Editing an antibody Fv against MJ0241

The target is the uncharacterized protein MJ0241 from Methanocaldococcus jannaschii.

Target sequence (its residues carry no prefix): MKVVGLTKKIMEHLKEPITIKELAKKLNMHPKNLDVKIRVLRDLGLVETKKGRNGGVRLTKEGLYLLEKGEITLGSLKLQIVAKDRIGLLADITSRISKIGGNITSTVLEREGDEVIIYLVVENVDKDEIKNTLEDVVEKISILW

Starting Fv (heavy chain H:, light chain L:, each numbered sequentially): VH: QVQLQESGPGLVKPSETLSLTCTVSGFSISRSMSHWVRQAPGKGLEWLGVILPAIGAGYNTPFTSRLTISVDTSKNQFSLKLSSVTAADTAVYYCAREGSTAFDHWGQGTLVTVSS VL: EIVLTQSPDFQSVTPKEKVTITCRASQSVRKFLHWYQQKPDQSPKLLIKHATTLLSGIPSRFSGSGSGTDFTLTINSLEAEDAATYYCQQSWESPPTFGQGTKLEIK

In silico complex, binder last:
Amino acid sequence: MKVVGLTKKIMEHLKEPITIKELAKKLNMHPKNLDVKIRVLRDLGLVETKKGRNGGVRLTKEGLYLLEKGEITLGSLKLQIVAKDRIGLLADITSRISKIGGNITSTVLEREGDEVIIYLVVENVDKDEIKNTLEDVVEKISILW
Amino acid sequence: QVQLQESGPGLVKPSETLSLTCTVSGFSISRSMSHWVRQAPGKGLEWLGVILPAIGAGYNTPFTSRLTISVDTSKNQFSLKLSSVTAADTAVYYCAREGSTAFDHWGQGTLVTVSS
Amino acid sequence: EIVLTQSPDFQSVTPKEKVTITCRASQSVRKFLHWYQQKPDQSPKLLIKHATTLLSGIPSRFSGSGSGTDFTLTINSLEAEDAATYYCQQSWESPPTFGQGTKLEIK
């Protein structure tokens, strides 16, 4: 995983145990959104929960190593999107991806009649997050490989 | 006018690498996905993989360890390398363009035979 | 992976008859189903994209119908030149997959 942006900020605050409520306050984030991010990091083995009165969430040994090295590239999602062409379509799609923390690294757009075929490479987001945020504005979204 | 044409050796020895090139005209390989599809004699169509320079190459699961697809945008060409071939890789190999999610243009195909 | 099953596998047909070929998908592919014609020793040729849209230059005797999981290719008055193998293909999700083919021969 490449540790950049919001993920890096979160991990930098987890060198010592901190509660999600306290961390959300420090980062000016909604606790629900932070909890989703922490859950993903926990599933990757990069953070852990410490029980007790001085408990909270903190980096694992692996998580601290990655933060200090800055070396593991998360796989990128490669997407094909089919949508009806309209004013503001691309802006709507890219804004939605940005709001869930996606980083778009490549875009190819092809127009075909009244439809647009959009190819994207997106980092830092899960396939289910992308599908959920885009499904009501596109005719098709598929993960290519 | 969109055209695709496969080129490469028609005979490859077992365990060696099958190498093909598709030369395209009438469209830019930077703007549309370019695919490889094969057909064993008397059999159906089998998708191998795809390339779009800005997003990279993708491969059908059985071929991920043996197949490499690459592109030369300056020549408007894309290529296939399939390593460690056996008689099961004997097929007609097609390159194809994707338009409107369908394979709207195909090369004429080239037969590659894997034999000693 | 989405499996496409065509029916029939083979059909021997008299010219001028109506021919119907079906394609069934293992899950919904919406409209993202395409039909190809392949004559002996030729590459496939796209006939119909998105279930129903006939490509330019394809004779009007060809038509497609269906959506979701059940699709039909129809040839309303078969001509001798229509002897070929026909394939359906889905582009709803990766990998793209093809049906097993339907071979039409002239009696």

All structures and binding outcomes here are computed predictions, not measurements.

Variant 1 changes L:lysine 31 to arginine, and predicted binding goes up. In CDR-L1, the lysine forms salt bridges with the target's Glu115 and Glu139, and arginine keeps the same partners. The contacts alone don't explain the gain, but arginine's longer reach and broad guanidinium group may span the carboxylates more comfortably. The edit is carried forward.

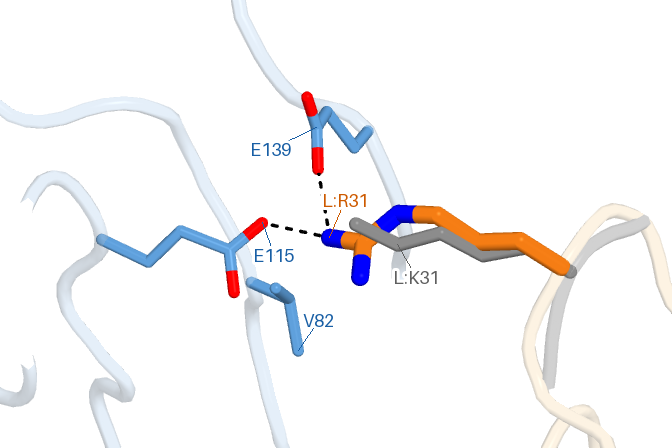
L:lysine 31 to arginine, with the old side chain gray, the new one orange, and target Val82, Glu115 and Glu139 blue. Dashes in these pictures mark polar contacts in a single prediction; only those that persist from model to model count as bonds in the text.

Variant 2 combines H:valine 50 to alanine, H:alanine 54 to leucine and L:phenylalanine 32 to glutamate, which weakens modelled binding relative to the best design so far. In CDR-H2, the smaller H:Ala50 still meets Trp145, and H:Leu54 reaches Val108. L:Glu32 pairs with Lys140 but gives up the ring's contact with Val82. The L:Arg31 bridge to Glu115 and the H:Ile55 backbone hydrogen bond to Lys78 also disappear, so the scattered losses seem to outweigh the gains.

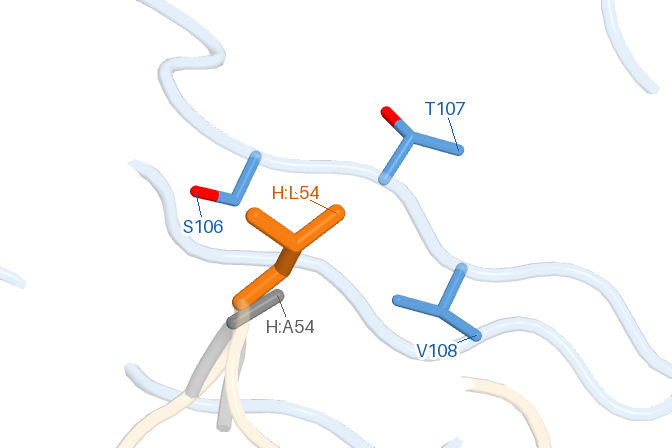
H:alanine 54 to leucine, with target Ser106, Thr107 and Val108.

With H:isoleucine 55 to methionine in place, variant 3 is expected to bind about the same. Either side chain at this CDR-H2 position nestles against Lys78, Tyr119, Val121 and Trp145, although the backbone hydrogen bond to Lys78 is lost with methionine. This largely hydrophobic patch apparently accepts another nonpolar residue of similar size. Isoleucine stays.

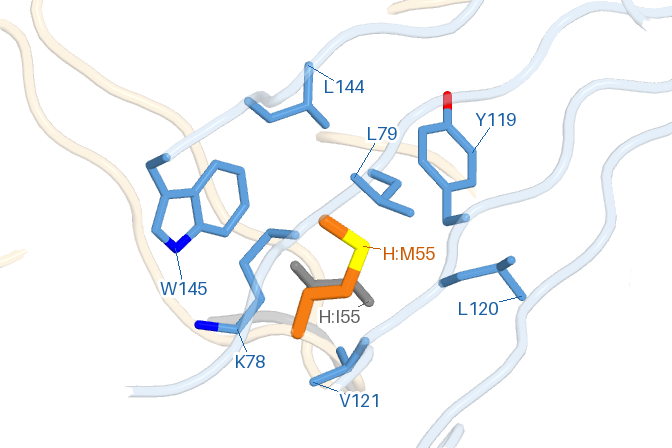
H:isoleucine 55 to methionine, with target Lys78, Tyr119, Val121 and Trp145.

Variant 4, with H:leucine 52 to valine, H:isoleucine 55 to tyrosine and L:arginine 31 to asparagine, shows greatly reduced predicted binding. The complex cannot be modelled reliably, so the new contacts are unknown. The edits shorten a side chain that rests on Val108 and Tyr119, put a bulky ring at the hydrophobic patch, and remove the charge facing Glu115 and Glu139. Any of these could contribute.

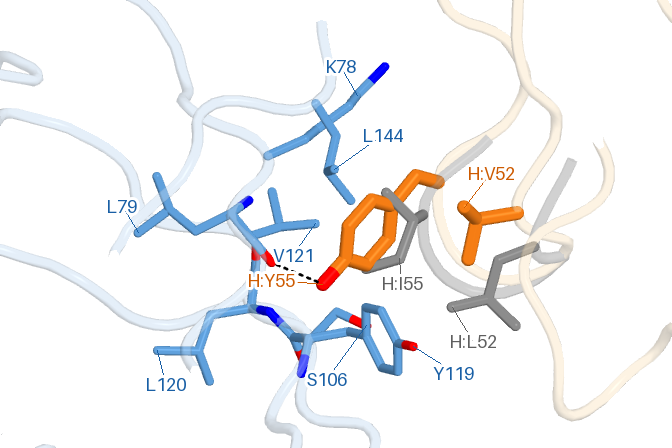
H:isoleucine 55 to tyrosine and H:leucine 52 to valine, with target Lys78, Ser106, Tyr119 and Val121.

What variant 5, L:arginine 31 to histidine, does to computed binding is reduce it. Histidine is shorter and mostly uncharged at neutral pH, and it only grazes Glu139 where arginine bridges Glu115 and Glu139. H:Arg31 gains a salt bridge to Glu110, but that apparently cannot make up for leaving those glutamates without their positive partner.

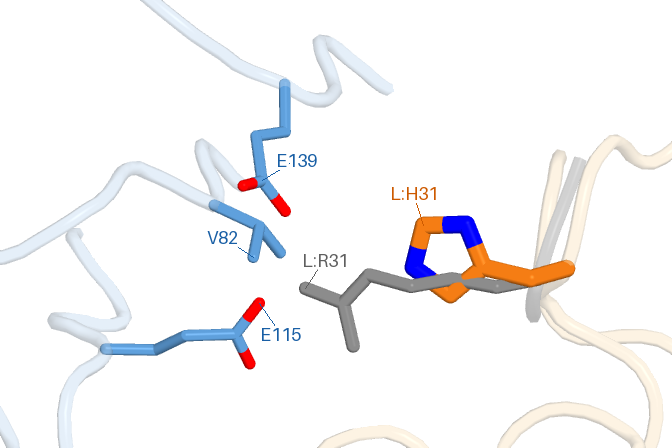
L:arginine 31 to histidine, with target Val82, Glu115 and Glu139.

Variant 6 changes H:alanine 54 to leucine, H:glycine 99 to asparagine and L:tryptophan 92 to glutamine, and predicted binding goes down slightly. The leucine adds contact with Val108, and H:Asn99 in CDR-H3 hydrogen bonds to Glu112 as H:Ser100 stops doing so. In CDR-L3, glutamine only brushes Lys140 and Ser142, whereas tryptophan lies against Lys140. Losing that broad ring may cost a little more than the other edits return.

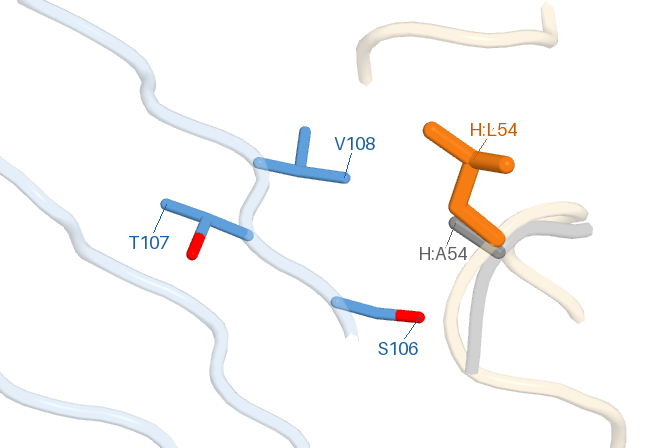
H:alanine 54 to leucine, with target Ser106, Thr107 and Val108.

Variant 7 changes H:leucine 52 to phenylalanine, which weakens modelled binding. The ring touches Val108 and Tyr119 just as leucine does, but its CDR-H2 neighbours suffer: H:Ala54 loses its backbone hydrogen bond to Ser106, and H:Ile55 leaves Val121. Although contacts appear elsewhere, the extra bulk probably disturbs how the loop sits on the target's strands.

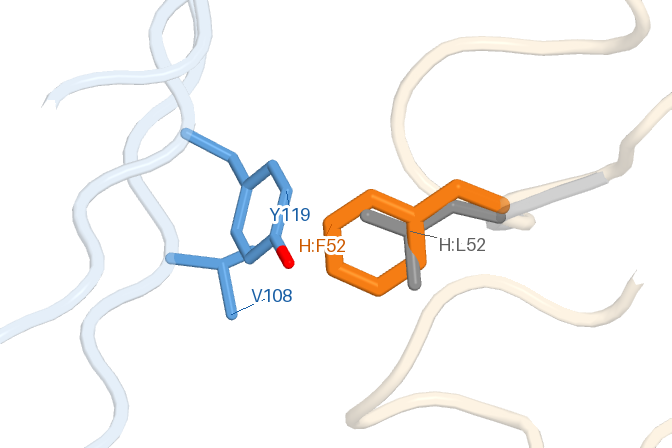
H:leucine 52 to phenylalanine, with the old binder laid onto the new pose beside target Val108 and Tyr119.

With L:tryptophan 92 to glutamate in place, variant 8 is expected to bind worse. An acid near Lys140 might suggest a salt bridge, but none forms. The glutamate instead uses its backbone to hydrogen bond with Lys140 and Ser142, the ring's packing is gone, and L:Phe32 loses Val82. The lysine's long aliphatic stem seems better served by an aromatic surface here.

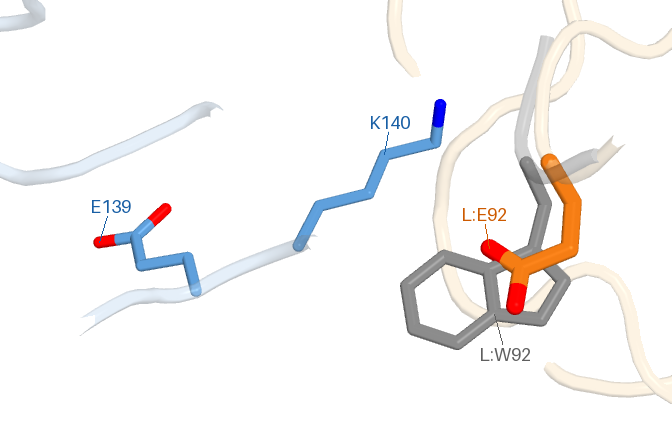
L:tryptophan 92 to glutamate, with target Glu139 and Lys140.

Variant 9, with H:arginine 31 to methionine, L:serine 91 to aspartate and L:glutamate 93 to leucine, shows sharply reduced predicted binding. Methionine firms up a marginal CDR-H1 contact with Val108, aspartate adds a salt bridge to Lys140 while keeping the backbone bond, and L:Leu93 remains peripheral. Meanwhile CDR-H2 loses contacts with Val108, Ser106 and Val121. That loosening may matter, though the contacts don't fully explain so large a drop.

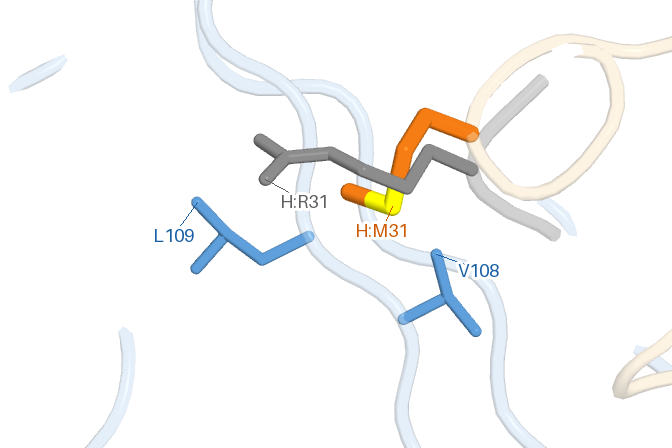
H:arginine 31 to methionine, with target Val108 and Leu109.

What variant 10, H:serine 30 to tyrosine, H:glycine 58 to glutamine and H:serine 100 to asparagine, does to computed binding is essentially nothing. The tyrosine stays at the fringe near Val108. Glutamine reaches Trp145 and the Leu144 backbone, while asparagine keeps hold of Glu112 and adds Glu115 and Ile117. These gains may be cancelled by H:Leu52 leaving Val108 and H:Ile55 losing its packing against Lys78 and Tyr119. The edits are not kept.

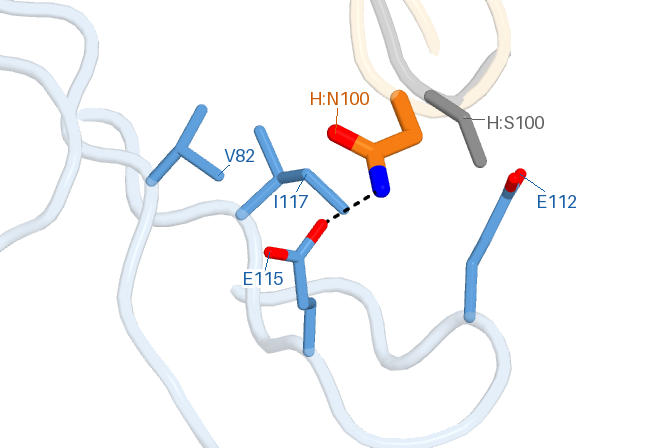
H:serine 100 to asparagine, with target Glu112, Glu115 and Ile117.

Variant 11 changes H:serine 30 to phenylalanine, L:arginine 31 to asparagine and L:histidine 50 to glycine, and predicted binding goes down. Phenylalanine merely skims Val108, as serine does. Neither new light-chain residue holds a steady contact, so the arginine's salt bridges vanish along with a faint CDR-L2 touch on Glu115. As in variant 5, the missing positive charge is a likely cause.

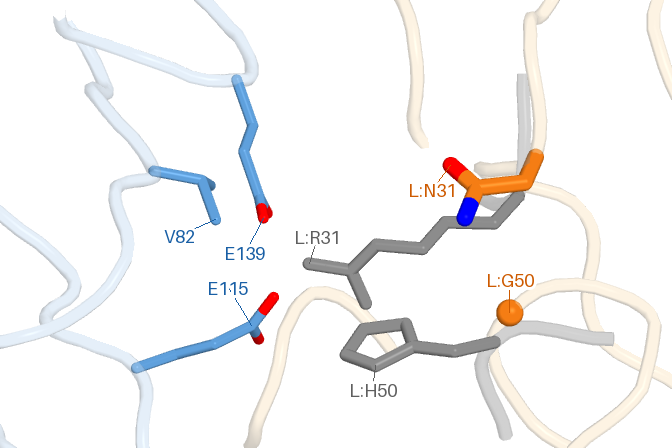
L:arginine 31 to asparagine and L:histidine 50 to glycine, with target Val82, Glu115 and Glu139.

Variant 12 combines H:arginine 31 to methionine, H:glycine 58 to leucine and H:threonine 101 to leucine, which greatly weakens modelled binding. The methionine hardly engages. H:Leu58 meets Leu144, and H:Leu101 presses against Gln80, Val82, Ile117 and Lys140, which threonine only skirts. However, H:Met33 loses Leu144 and H:Val50 loses Trp145, so the added bulk may displace more useful packing. Removing a positive charge near Glu110 could also hurt.

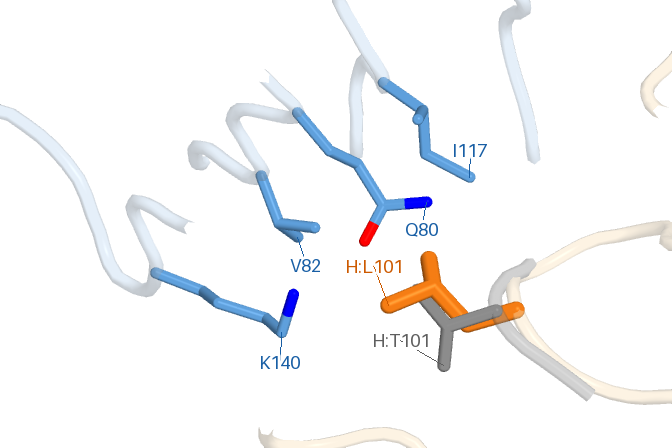
H:threonine 101 to leucine, with target Gln80, Val82, Ile117 and Lys140.

With H:methionine 33 to threonine, H:leucine 52 to methionine and H:glycine 99 to tyrosine in place, variant 13 is expected to bind far worse. H:Met52 keeps the leucine's partners, and the tyrosine hydrogen bonds to the Arg111 backbone. Threonine, though, looks too short to replace methionine against Tyr119, Leu144 and Trp145. That gap is a reasonable suspect, but the edit is not isolated, and contacts shift elsewhere too.

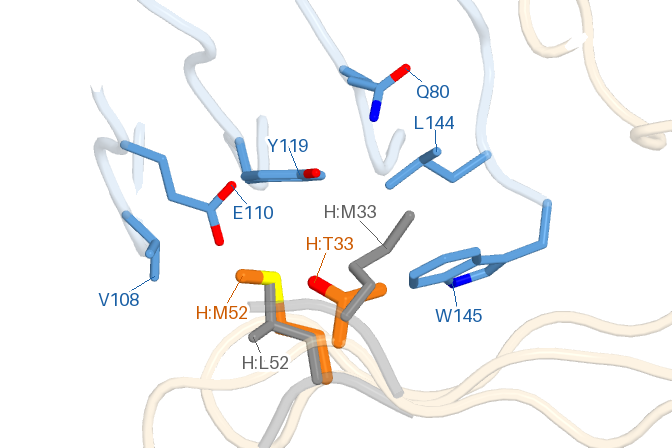
H:leucine 52 to methionine and H:methionine 33 to threonine, with target Val108, Tyr119, Leu144 and Trp145.

Variant 14, with H:valine 50 to lysine, H:threonine 101 to tyrosine and L:serine 94 to isoleucine, shows greatly reduced predicted binding. No trustworthy arrangement of the complex emerges, leaving only the old contacts to reason from. Lysine puts a charge where valine meets Trp145, tyrosine may crowd the area around Gln80 and Val82, and isoleucine cannot make the serine's hydrogen bond to the Leu144 backbone.

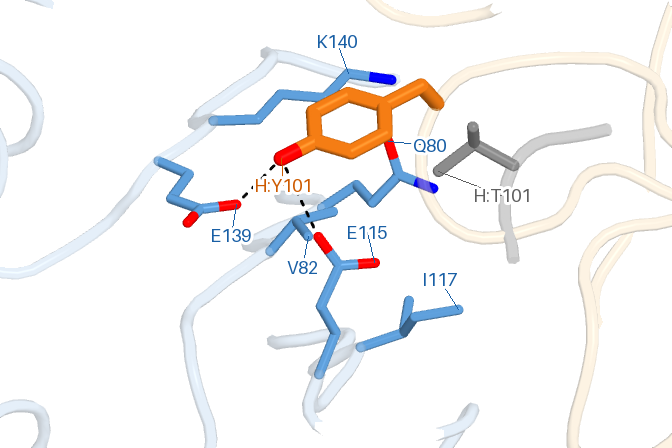
H:threonine 101 to tyrosine, with target Gln80, Val82, Ile117 and Lys140.

What variant 15, H:isoleucine 55 to leucine, H:serine 100 to glycine and L:phenylalanine 32 to tyrosine, does to computed binding is improve it. Leucine preserves the backbone bond to Lys78 and all of isoleucine's packing partners. Glycine gives up the hydrogen bond to Glu112, and tyrosine keeps Lys140 but not Val82. The contacts don't account for the gain, though a subtler fit or a more relaxed CDR-H3 might. All three edits join L:Arg31 in the best design so far.

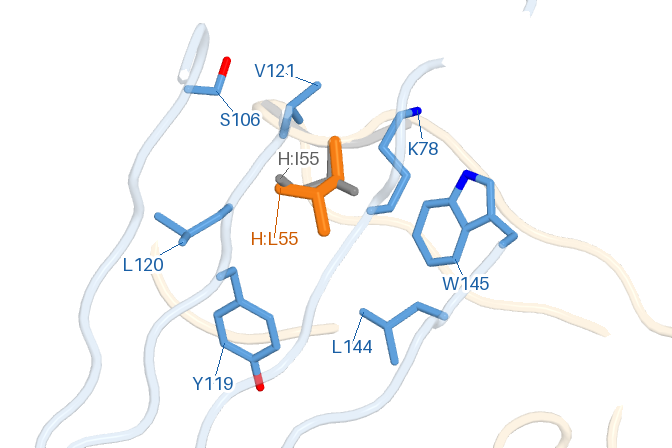
H:isoleucine 55 to leucine, with target Lys78, Tyr119, Val121 and Trp145.

Variant 16 changes H:methionine 33 to leucine, H:leucine 55 to glutamine and H:glutamate 98 to valine, and predicted binding falls steeply. H:Leu33 retains Tyr119 and Leu144 and adds Trp145. Glutamine finds hydrogen bonds to Ser106 and the Tyr119 backbone but leaves Trp145, and valine cannot replace the glutamate's bond to Gln80. CDR-H2 backbone bonds to Ser106 and Trp145 also break. Both the lost bonds and a polar group in the hydrophobic patch could be responsible.

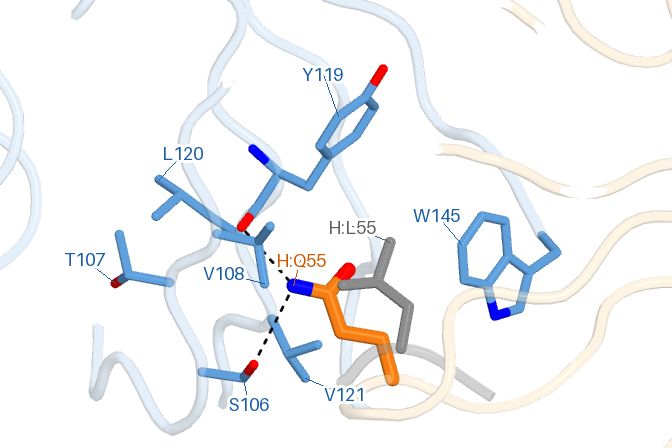
H:leucine 55 to glutamine, with target Ser106, Tyr119, Val121 and Trp145.

Variant 17 changes H:glycine 100 to histidine, which leaves modelled binding about where it is. Where glycine makes only glancing contact, histidine leans on Glu112 and hydrogen bonds to Glu115. But L:Arg31 loses its bridge to Glu115, and the bridges to Glu110 and Glu112 switch partners. This looks like a reshuffle without net benefit, and glycine stays.

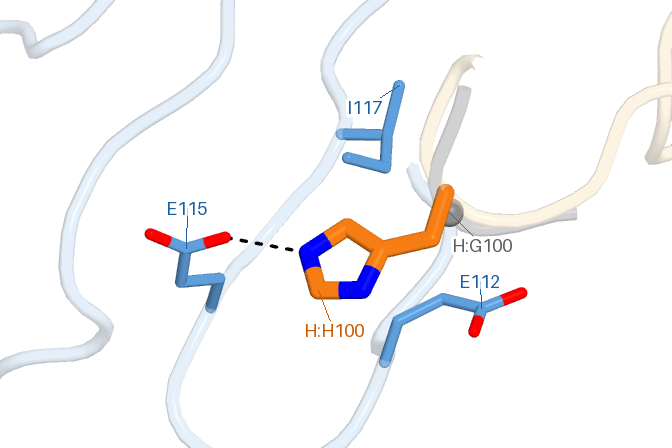
H:glycine 100 to histidine, with target Glu112, Glu115 and Ile117.

With H:glycine 99 to lysine, H:alanine 102 to lysine and L:serine 94 to phenylalanine in place, variant 18 is expected to bind slightly better. From CDR-H3 positions with little or no previous contact, H:Lys99 pairs with Glu110 and bonds to the Arg111 backbone, while H:Lys102 pairs with Glu112. Phenylalanine trades the serine's hydrogen bond for packing that extends from Leu144 to Trp145. Losses elsewhere, including the H:Arg97 bridge to Glu110, may keep the gain small. All three edits are kept.

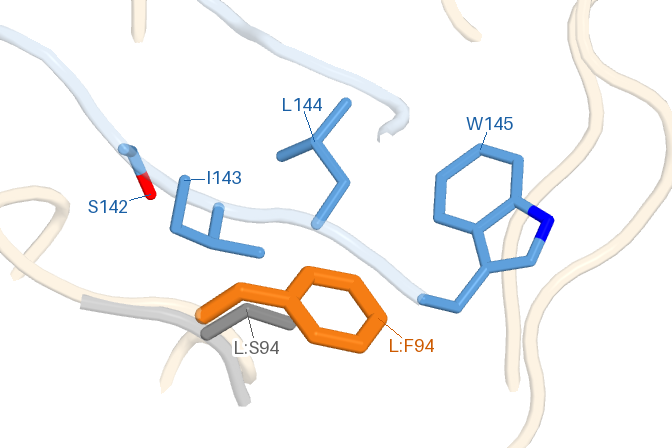
L:serine 94 to phenylalanine, with target Ser142, Leu144 and Trp145.

Variant 18 is the best design overall, with a confidently modelled interface and far better predicted binding than the start. It carries H:Leu55, H:Lys99, H:Gly100, H:Lys102, L:Arg31, L:Tyr32 and L:Phe94.

Final sequence: VH: QVQLQESGPGLVKPSETLSLTCTVSGFSISRSMSHWVRQAPGKGLEWLGVILPALGAGYNTPFTSRLTISVDTSKNQFSLKLSSVTAADTAVYYCAREKGTKFDHWGQGTLVTVSS VL: EIVLTQSPDFQSVTPKEKVTITCRASQSVRRYLHWYQQKPDQSPKLLIKHATTLLSGIPSRFSGSGSGTDFTLTINSLEAEDAATYYCQQSWEFPPTFGQGTKLEIK

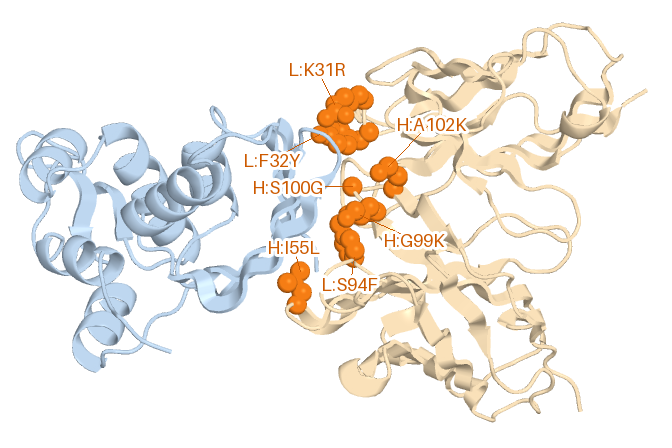
The final complex, with the target pale blue, the binder pale orange, and side chains that differ from the start as orange spheres.

The predictions favor closely fitted nonpolar side chains over the target's Val108, Tyr119, Val121, Leu144 and Trp145. H:Met33, H:Val50, H:Leu52 and H:Leu55 supply them, joined by L:Phe94. The CDR-H2 backbone hydrogen bonds to Lys78 and Trp145, and H:Glu98 provides a polar partner for Gln80.

They also favor positive charge opposite the target's glutamates. The clearest case is L:Arg31 at Glu115 and Glu139, while H:Lys99 and H:Lys102 at Glu110 and Glu112 are supported only as part of a combination. Around Lys140, the preference is for aromatic rings, supplied by L:Trp92 and L:Tyr32.

The models argue against removing the L:Arg31 charge, replacing H:Leu52 with a bulkier ring, or swapping L:Trp92 for an acid. Every variant that places a new acid beside Lys140 fares worse, even when a salt bridge forms. Be wary, too, of adding contacts at the expense of existing CDR-H2 packing, a trade that repeatedly fails to improve predicted binding.